Substitutions in a nanobody designed against an antitoxin domain protein

The target was the antitoxin Xre/MbcA/ParS-like toxin-binding domain-containing protein from the Parcubacteria group.

Target sequence: MSVNVAVWDAVQDTLGVDITAALITGQARICKARAKFFEYDADPQNAPVEVIKRFNFVTKIVFLLEGSYNDFGIQRWFLRKRAQLDDASPLEILKGDWDPQDPEPQKVLKLAKETYGGQSAT

Starting nanobody, numbered sequentially along the chain: EVQLVESGGGLVQPGGSLRLSCTASGMISGIRGMGWYRQAPGNQRELAATIFAYDIIFYADSVKGRFTISRDKNTVYLQMNSLKPEDTAVYYCHLLKKSSDSGPYIYWGQGTQVTVSS

This is the structural model for those sequences.
Amino acid sequence: MSVNVAVWDAVQDTLGVDITAALITGQARICKARAKFFEYDADPQNAPVEVIKRFNFVTKIVFLLEGSYNDFGIQRWFLRKRAQLDDASPLEILKGDWDPQDPEPQKVLKLAKETYGGQSAT
Amino acid sequence: EVQLVESGGGLVQPGGSLRLSCTASGMISGIRGMGWYRQAPGNQRELAATIFAYDIIFYADSVKGRFTISRDKNTVYLQMNSLKPEDTAVYYCHLLKKSSDSGPYIYWGQGTQVTVSS
């Protein structure tokens, strides 16, 4: 399991440091998440396996959203509460120590897939 | 402005193979992804495979290991091996341009029928 540095930089540029850190570091508190993110950002290829797993999952979501949203819209997409997520936001589900294979993260991925291709109303 | 021309669909026996292709024409800059959705009768469209920028590839679980997506400039290919009757659907090529001032743009082809039947 590995990370592409160009992808790492692209996702960080899209989401910004704080959202990226909250999503991937496993740290629920933002100051700890930010500190850990900077540690990994110095050498992303040596980040812990769990961080790389979460990053790769987040990458798929971000790229699925790029057809519907600009960078600001993608950031807000992660922050908005959604009825489909029982009034949680994607960030609230994907914060702290989450596993991509769990049901709740998979619901977030499903919402992103439904946005891609414009299929939400048809 | 952008037009997608699909080819390669048809009738094939179970276990067989087909290769779909889709070529984009028109003013094409900023391609962020190309791929295929498929729609069986009575079902919603589902994403089958997409190749995004930086060669980030997504496969639906139902096709992973059997389908291979690739892209060469404005043309995307879907190699479909070990086809099953449940793969029967209309396959729609799509092209994603990154959202900008005028909103998101996803372009669709007219669809090509794939039928897997003995």

All structures and binding effects described here were computed rather than measured.

The first variant, F52P in the nanobody's CDR2, underperformed the starting design in silico. Phe52 had rested against the target's Phe63, Leu64 and Tyr116, a hydrophobic patch well suited to an aromatic ring. With proline, the complex could not be modelled reliably. Proline is much smaller and constrains the backbone, and either property could have been responsible. Phenylalanine stayed.

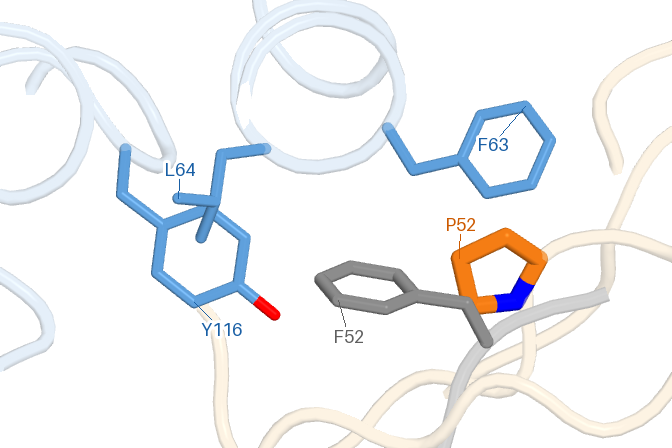
F52P beside the target's Phe63, Leu64 and Tyr116, with the old side chain in gray, the new one in orange and target residues in blue. Only one of the repeated predictions is pictured each time, with dashes for its possible hydrogen bonds; the text goes by what most predictions agree on, which may be fewer bonds.

I56V, also in CDR2, was predicted to be beneficial. Isoleucine had touched the target's Val7 and Phe63, whereas valine kept Phe63 and met Thr59 in place of Val7. Both side chains are branched and nonpolar, so the shorter one may simply have fitted better against this helical surface. The variant became the working design.

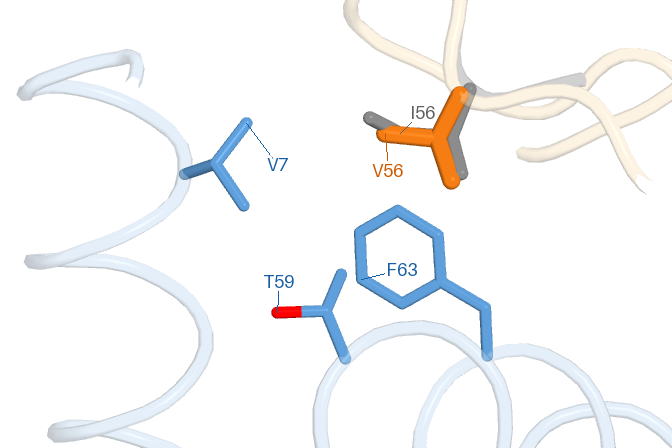
I56V with the target's Val7, Thr59 and Phe63.

Predicted binding was reduced by L96N in CDR3. Leu96 had lain against the target's Glu66 and Gly67, and the asparagine variant had no dependable binding arrangement. Glycine has no side chain, so it leaves an open stretch of helix that a neighbor can cover. A short polar amide probably covered it less well than leucine, which was retained.

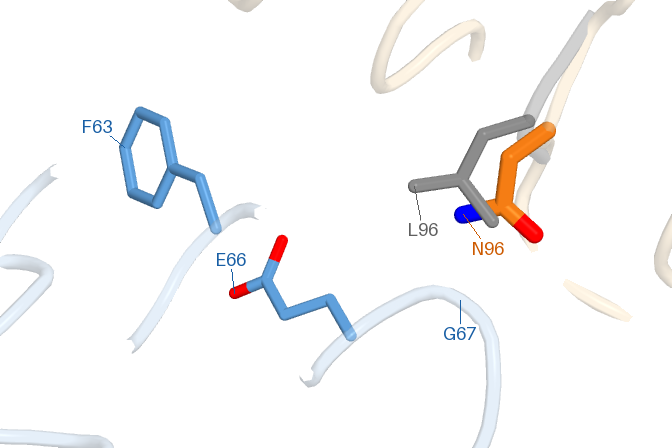
L96N laid onto the earlier design's pose, with the target's Phe63, Glu66 and Gly67.

F52Y, back in CDR2, was far inferior to the working design by the score. Tyrosine adds only a hydroxyl to the ring that had met the target's Phe63, Leu64 and Tyr116, yet the placement of the nanobody became uncertain. The site may have lacked either room for that group or a hydrogen-bonding partner for it. The substitution was dropped.

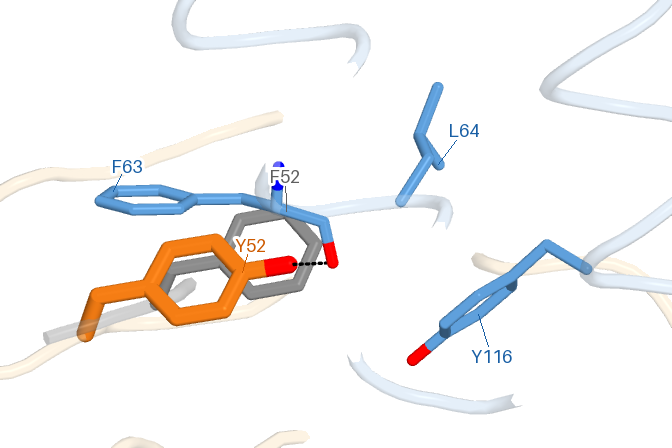
F52Y with the target's Phe63, Leu64 and Tyr116.

The CDR2 substitution F58E was predicted to be neutral. Phenylalanine had leaned on the target's Lys113. Glutamate kept that contact and formed salt bridges with Lys113 and Lys60, while the backbone of the nanobody's Tyr59 gained a hydrogen bond to Lys113. Elsewhere, its Pro104 lost touch with the target's Tyr69. Lysine offers both a greasy stem and a charged tip, which may explain why a ring and an acid served about equally well. The working design kept Phe58.

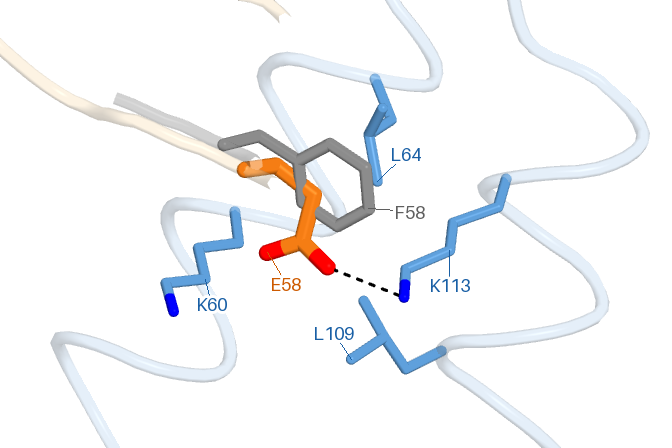
F58E with the target's Lys60, Leu64, Leu109 and Lys113.

Next door in CDR2, I57E outperformed the working design in silico. Old and new side chains alike only grazed the target's Lys60. The contacts changed elsewhere: the nanobody's Tyr54 gained the target's Ala10 and Phe63, its Lys98 lost a salt bridge to Glu66, and its Pro104 lost contact with Glu66 and Tyr69. These shifts did not clearly explain the gain, although a polar residue may suit a spot so little covered by the target. Glu57 was carried forward along with Val56.

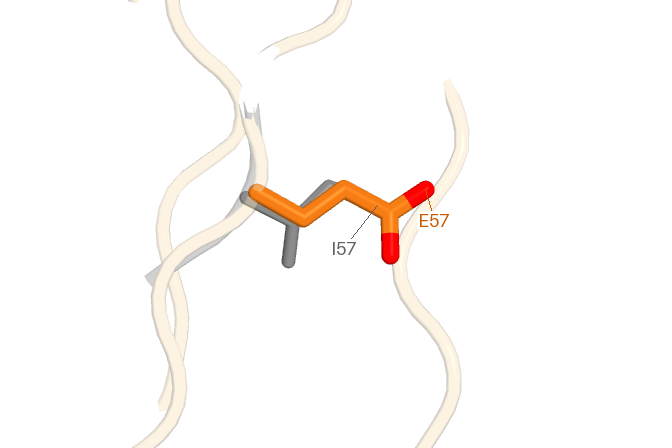
I57E, with no target residue close enough to be drawn.

L96P in CDR3 was predicted to be strongly deleterious. Leucine had covered the target's Glu66 and Gly67, but no trustworthy model of the complex emerged with proline. Besides shortening the side chain, proline removes a backbone hydrogen-bond donor, so it may have disturbed the base of the loop as well. Leu96 remained.

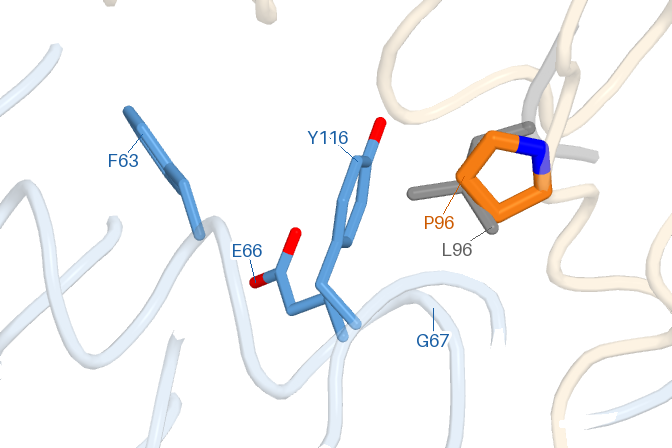
L96P with the target's Phe63, Glu66, Gly67 and Tyr116.

Farther along CDR3, P104L was inferior by the score. Proline had nestled against the target's Gly67 and Ser68, while leucine reached only Gly67. The compact ring probably matched this shallow helix end better, and its rigidity may have helped to shape the loop. The variant was set aside.

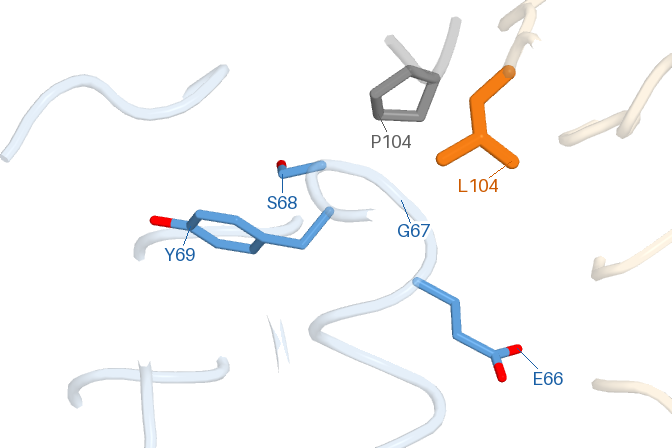
P104L with the target's Glu66, Gly67, Ser68 and Tyr69.

P104K, at the same position, also underperformed in silico. The lysine made no consistent contact with the target, so proline's fit against Gly67 and Ser68 was given up with nothing in return. In this design, the long, flexible side chain apparently found no partner to hold it. Proline was kept.

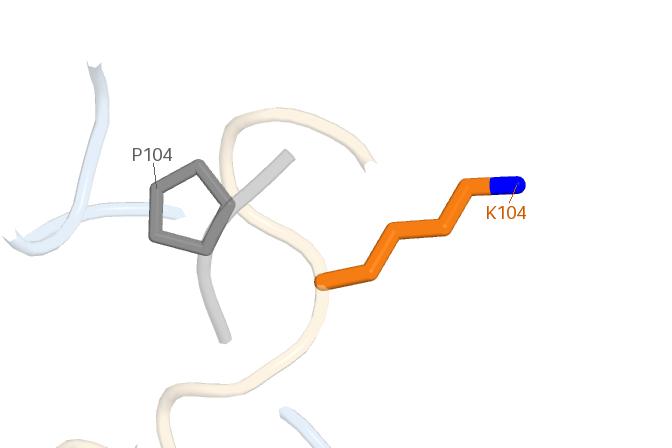
P104K with the old binder laid onto the new pose and no target residue close enough to be drawn.

With L96Q in CDR3, predicted binding was reduced. Where leucine had touched the target's Glu66 and Gly67, glutamine touched Gly67 and Tyr116 and hydrogen-bonded to the backbone of Phe63. The nanobody's Ser99 also gained a backbone-to-backbone hydrogen bond with the target's Glu66 and a contact with Tyr69. Burying an amide means stripping away its water, a cost the new bonds may not have repaid. Together with the asparagine and proline results, this suggested a preference for a sizeable nonpolar side chain, and leucine stayed.

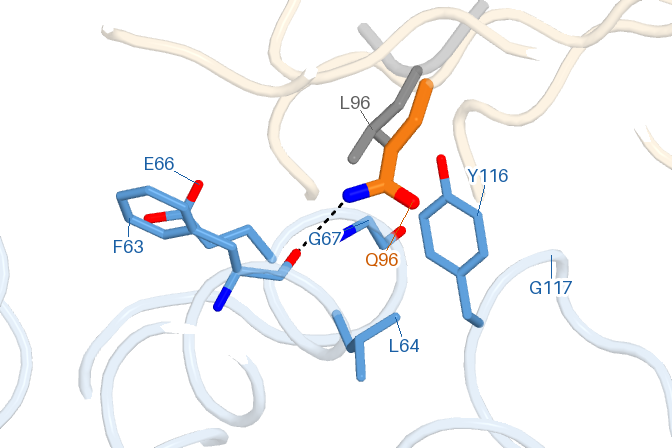
L96Q with the target's Phe63, Leu64, Glu66, Gly67, Tyr116 and Gly117.

F52N in CDR2 underperformed the working design in silico by a wide margin. The ring that had covered the target's Phe63, Leu64 and Tyr116 gave way to a small amide, and the model no longer settled on a convincing complex. As with tyrosine, a polar group seemed poorly tolerated on this hydrophobic patch. Phe52 was retained.

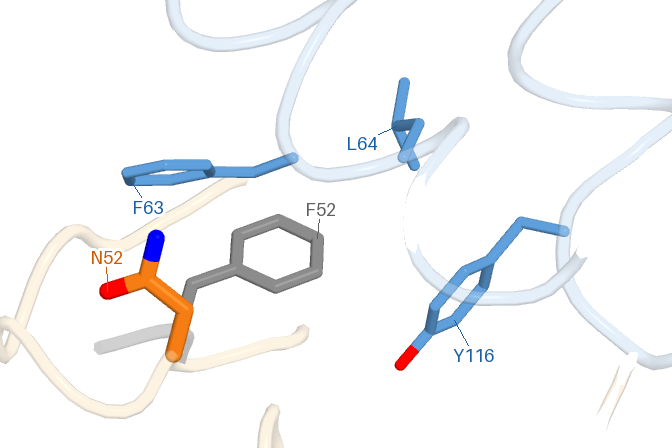
F52N laid onto the earlier design's pose, with the target's Phe63, Leu64 and Tyr116.

Predicted binding was greatly improved by I106H in CDR3. Isoleucine had touched the target's Gly117. Histidine kept that contact, reached Gly67 and hydrogen-bonded to its backbone. A flat ring with polar nitrogens plausibly suits these glycines, since it can lie close to the main chain and bond with it.

The surroundings shifted too. The nanobody's Thr50 gained a hydrogen bond to the target's Tyr116, while its Tyr37 and His94 lost theirs to that residue's backbone and side chain, respectively. Its Leu96 now touched Tyr116, and its Phe58 reached Lys60. The gain may therefore have reflected a broader reseating as well as the histidine's own bond. His106 joined Val56 and Glu57 in the working design.

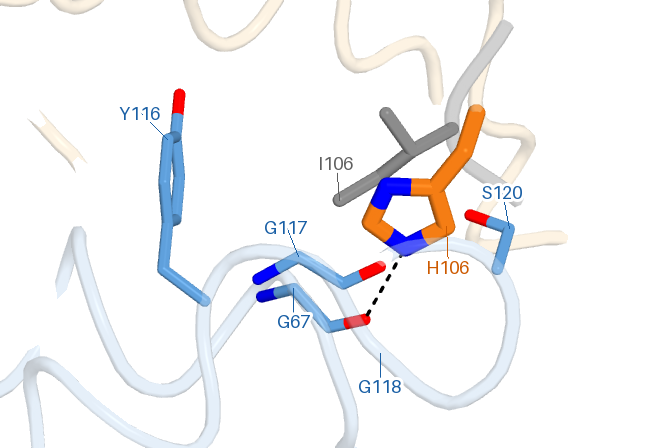
I106H with the target's Gly67, Tyr116, Gly117, Gly118 and Ser120.

E57Q in CDR2 left predicted binding essentially unchanged. Glutamine, like glutamate, had only marginal contact with the target's Lys60. Since removing the charge cost little, the earlier gain at this position was more likely due to polarity, or to the loss of isoleucine, than to attraction to the lysine. Glu57 stayed in place.

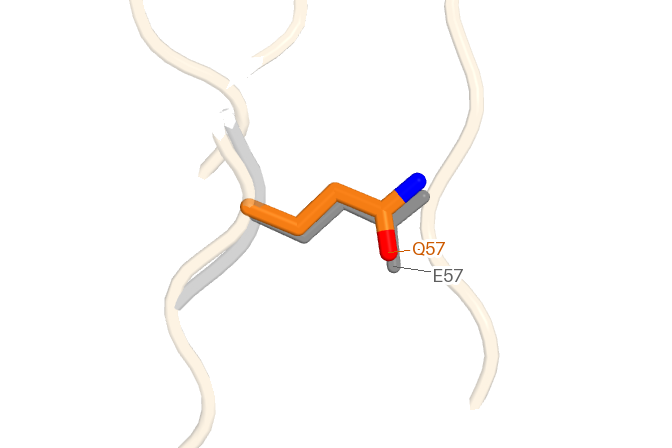
E57Q, with no target residue close enough to be drawn.

Y54L, another CDR2 substitution, was predicted to be neutral. Tyrosine had spread across the target's Ala6, Val7, Ala10 and Phe63. Leucine kept only Ala6 and Val7, while the nanobody's Val56 picked up a contact with Val7. This nonpolar area near the target's N-terminus seemed to accept either an aromatic or an aliphatic partner. The working design kept tyrosine.

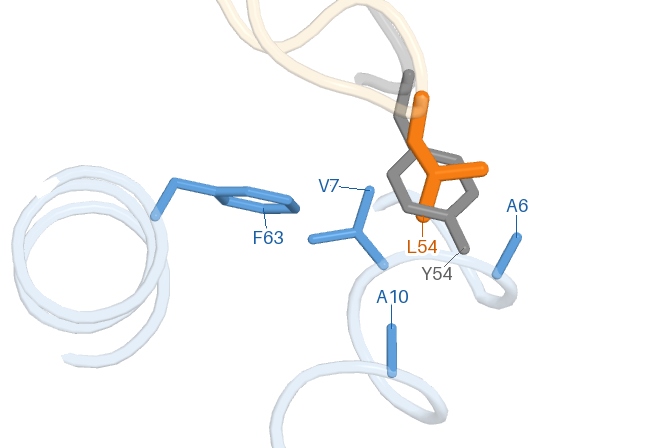
Y54L with the target's Ala6, Val7, Ala10 and Phe63.

F52L in CDR2 was inferior by the score. Leucine met the same target residues as phenylalanine, namely Phe63, Leu64 and Tyr116. The nanobody's Ala53 gained a contact with Phe63, and its Phe58 lost one with Lys60. Hydrophobicity appeared sufficient to preserve the arrangement, but the larger, flat ring probably filled the space between the target's aromatic residues better. Phe52 was again kept.

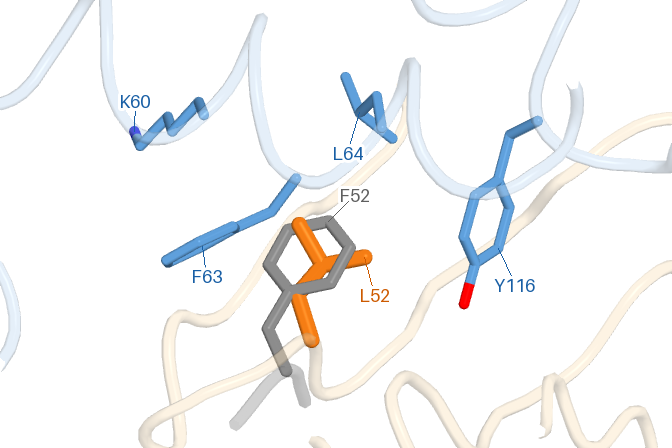
F52L with the target's Lys60, Phe63, Leu64 and Tyr116.

The CDR3 substitution P104K, now made in the working design containing His106, was predicted to be neutral. In place of proline's contacts with the target's Gly67 and Ser68, lysine hydrogen-bonded to the backbones of Glu66 and Tyr69. Meanwhile, the nanobody's Lys98 lost its own bond to the Tyr69 backbone. A substitution that had been deleterious earlier was thus tolerated, perhaps because the loop now sat where the lysine could find partners. It was not carried forward.

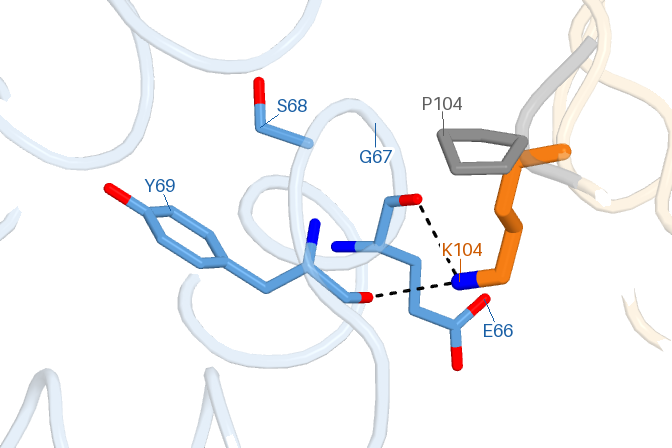
P104K with the target's Glu66, Gly67, Ser68 and Tyr69.

The best design overall was I56V+I57E+I106H. It was far superior to the starting nanobody by the score, and its interface was predicted with confidence.

Final sequence: EVQLVESGGGLVQPGGSLRLSCTASGMISGIRGMGWYRQAPGNQRELAATIFAYDVEFYADSVKGRFTISRDKNTVYLQMNSLKPEDTAVYYCHLLKKSSDSGPYHYWGQGTQVTVSS

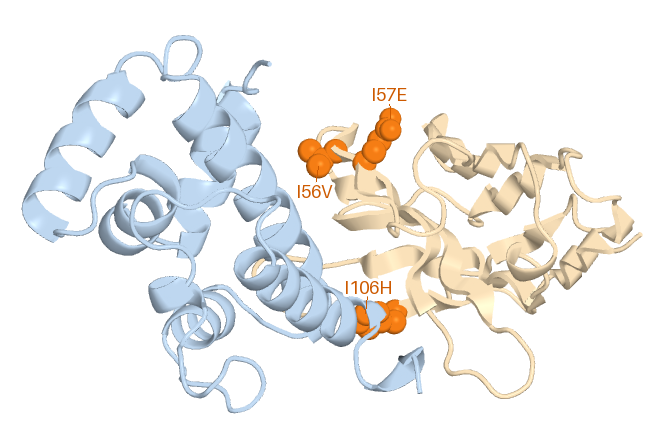
The whole final complex, with the target in pale blue, the binder in pale orange and the side chains that differ from the start as orange spheres.

For this target, the predictions favored a nonpolar core over Phe63, Leu64 and Tyr116, centered on phenylalanine at nanobody position 52. In the final model, the nanobody's Tyr37, Leu47, Thr50 and His94 also surrounded Tyr116, its Arg32 formed a salt bridge with Glu66, and its Trp108 hydrogen-bonded to Ser120, though none of these positions was varied. Around the target's Gly67, the predictions preferred leucine at nanobody position 96, a histidine able to bond with the backbone at 106, and proline at 104, where lysine matched it only once His106 was present.

In the rest of CDR2, the predictions favored the smaller valine at 56 and a polar residue at 57, while accepting tyrosine or leucine at 54 and phenylalanine or glutamate at 58. They argued against polar groups or proline at 52 and 96, and against leucine at 52 or 104. New hydrogen bonds and salt bridges did not by themselves improve predicted binding, and the largest gain came from a residue that added one while keeping its predecessor's contact.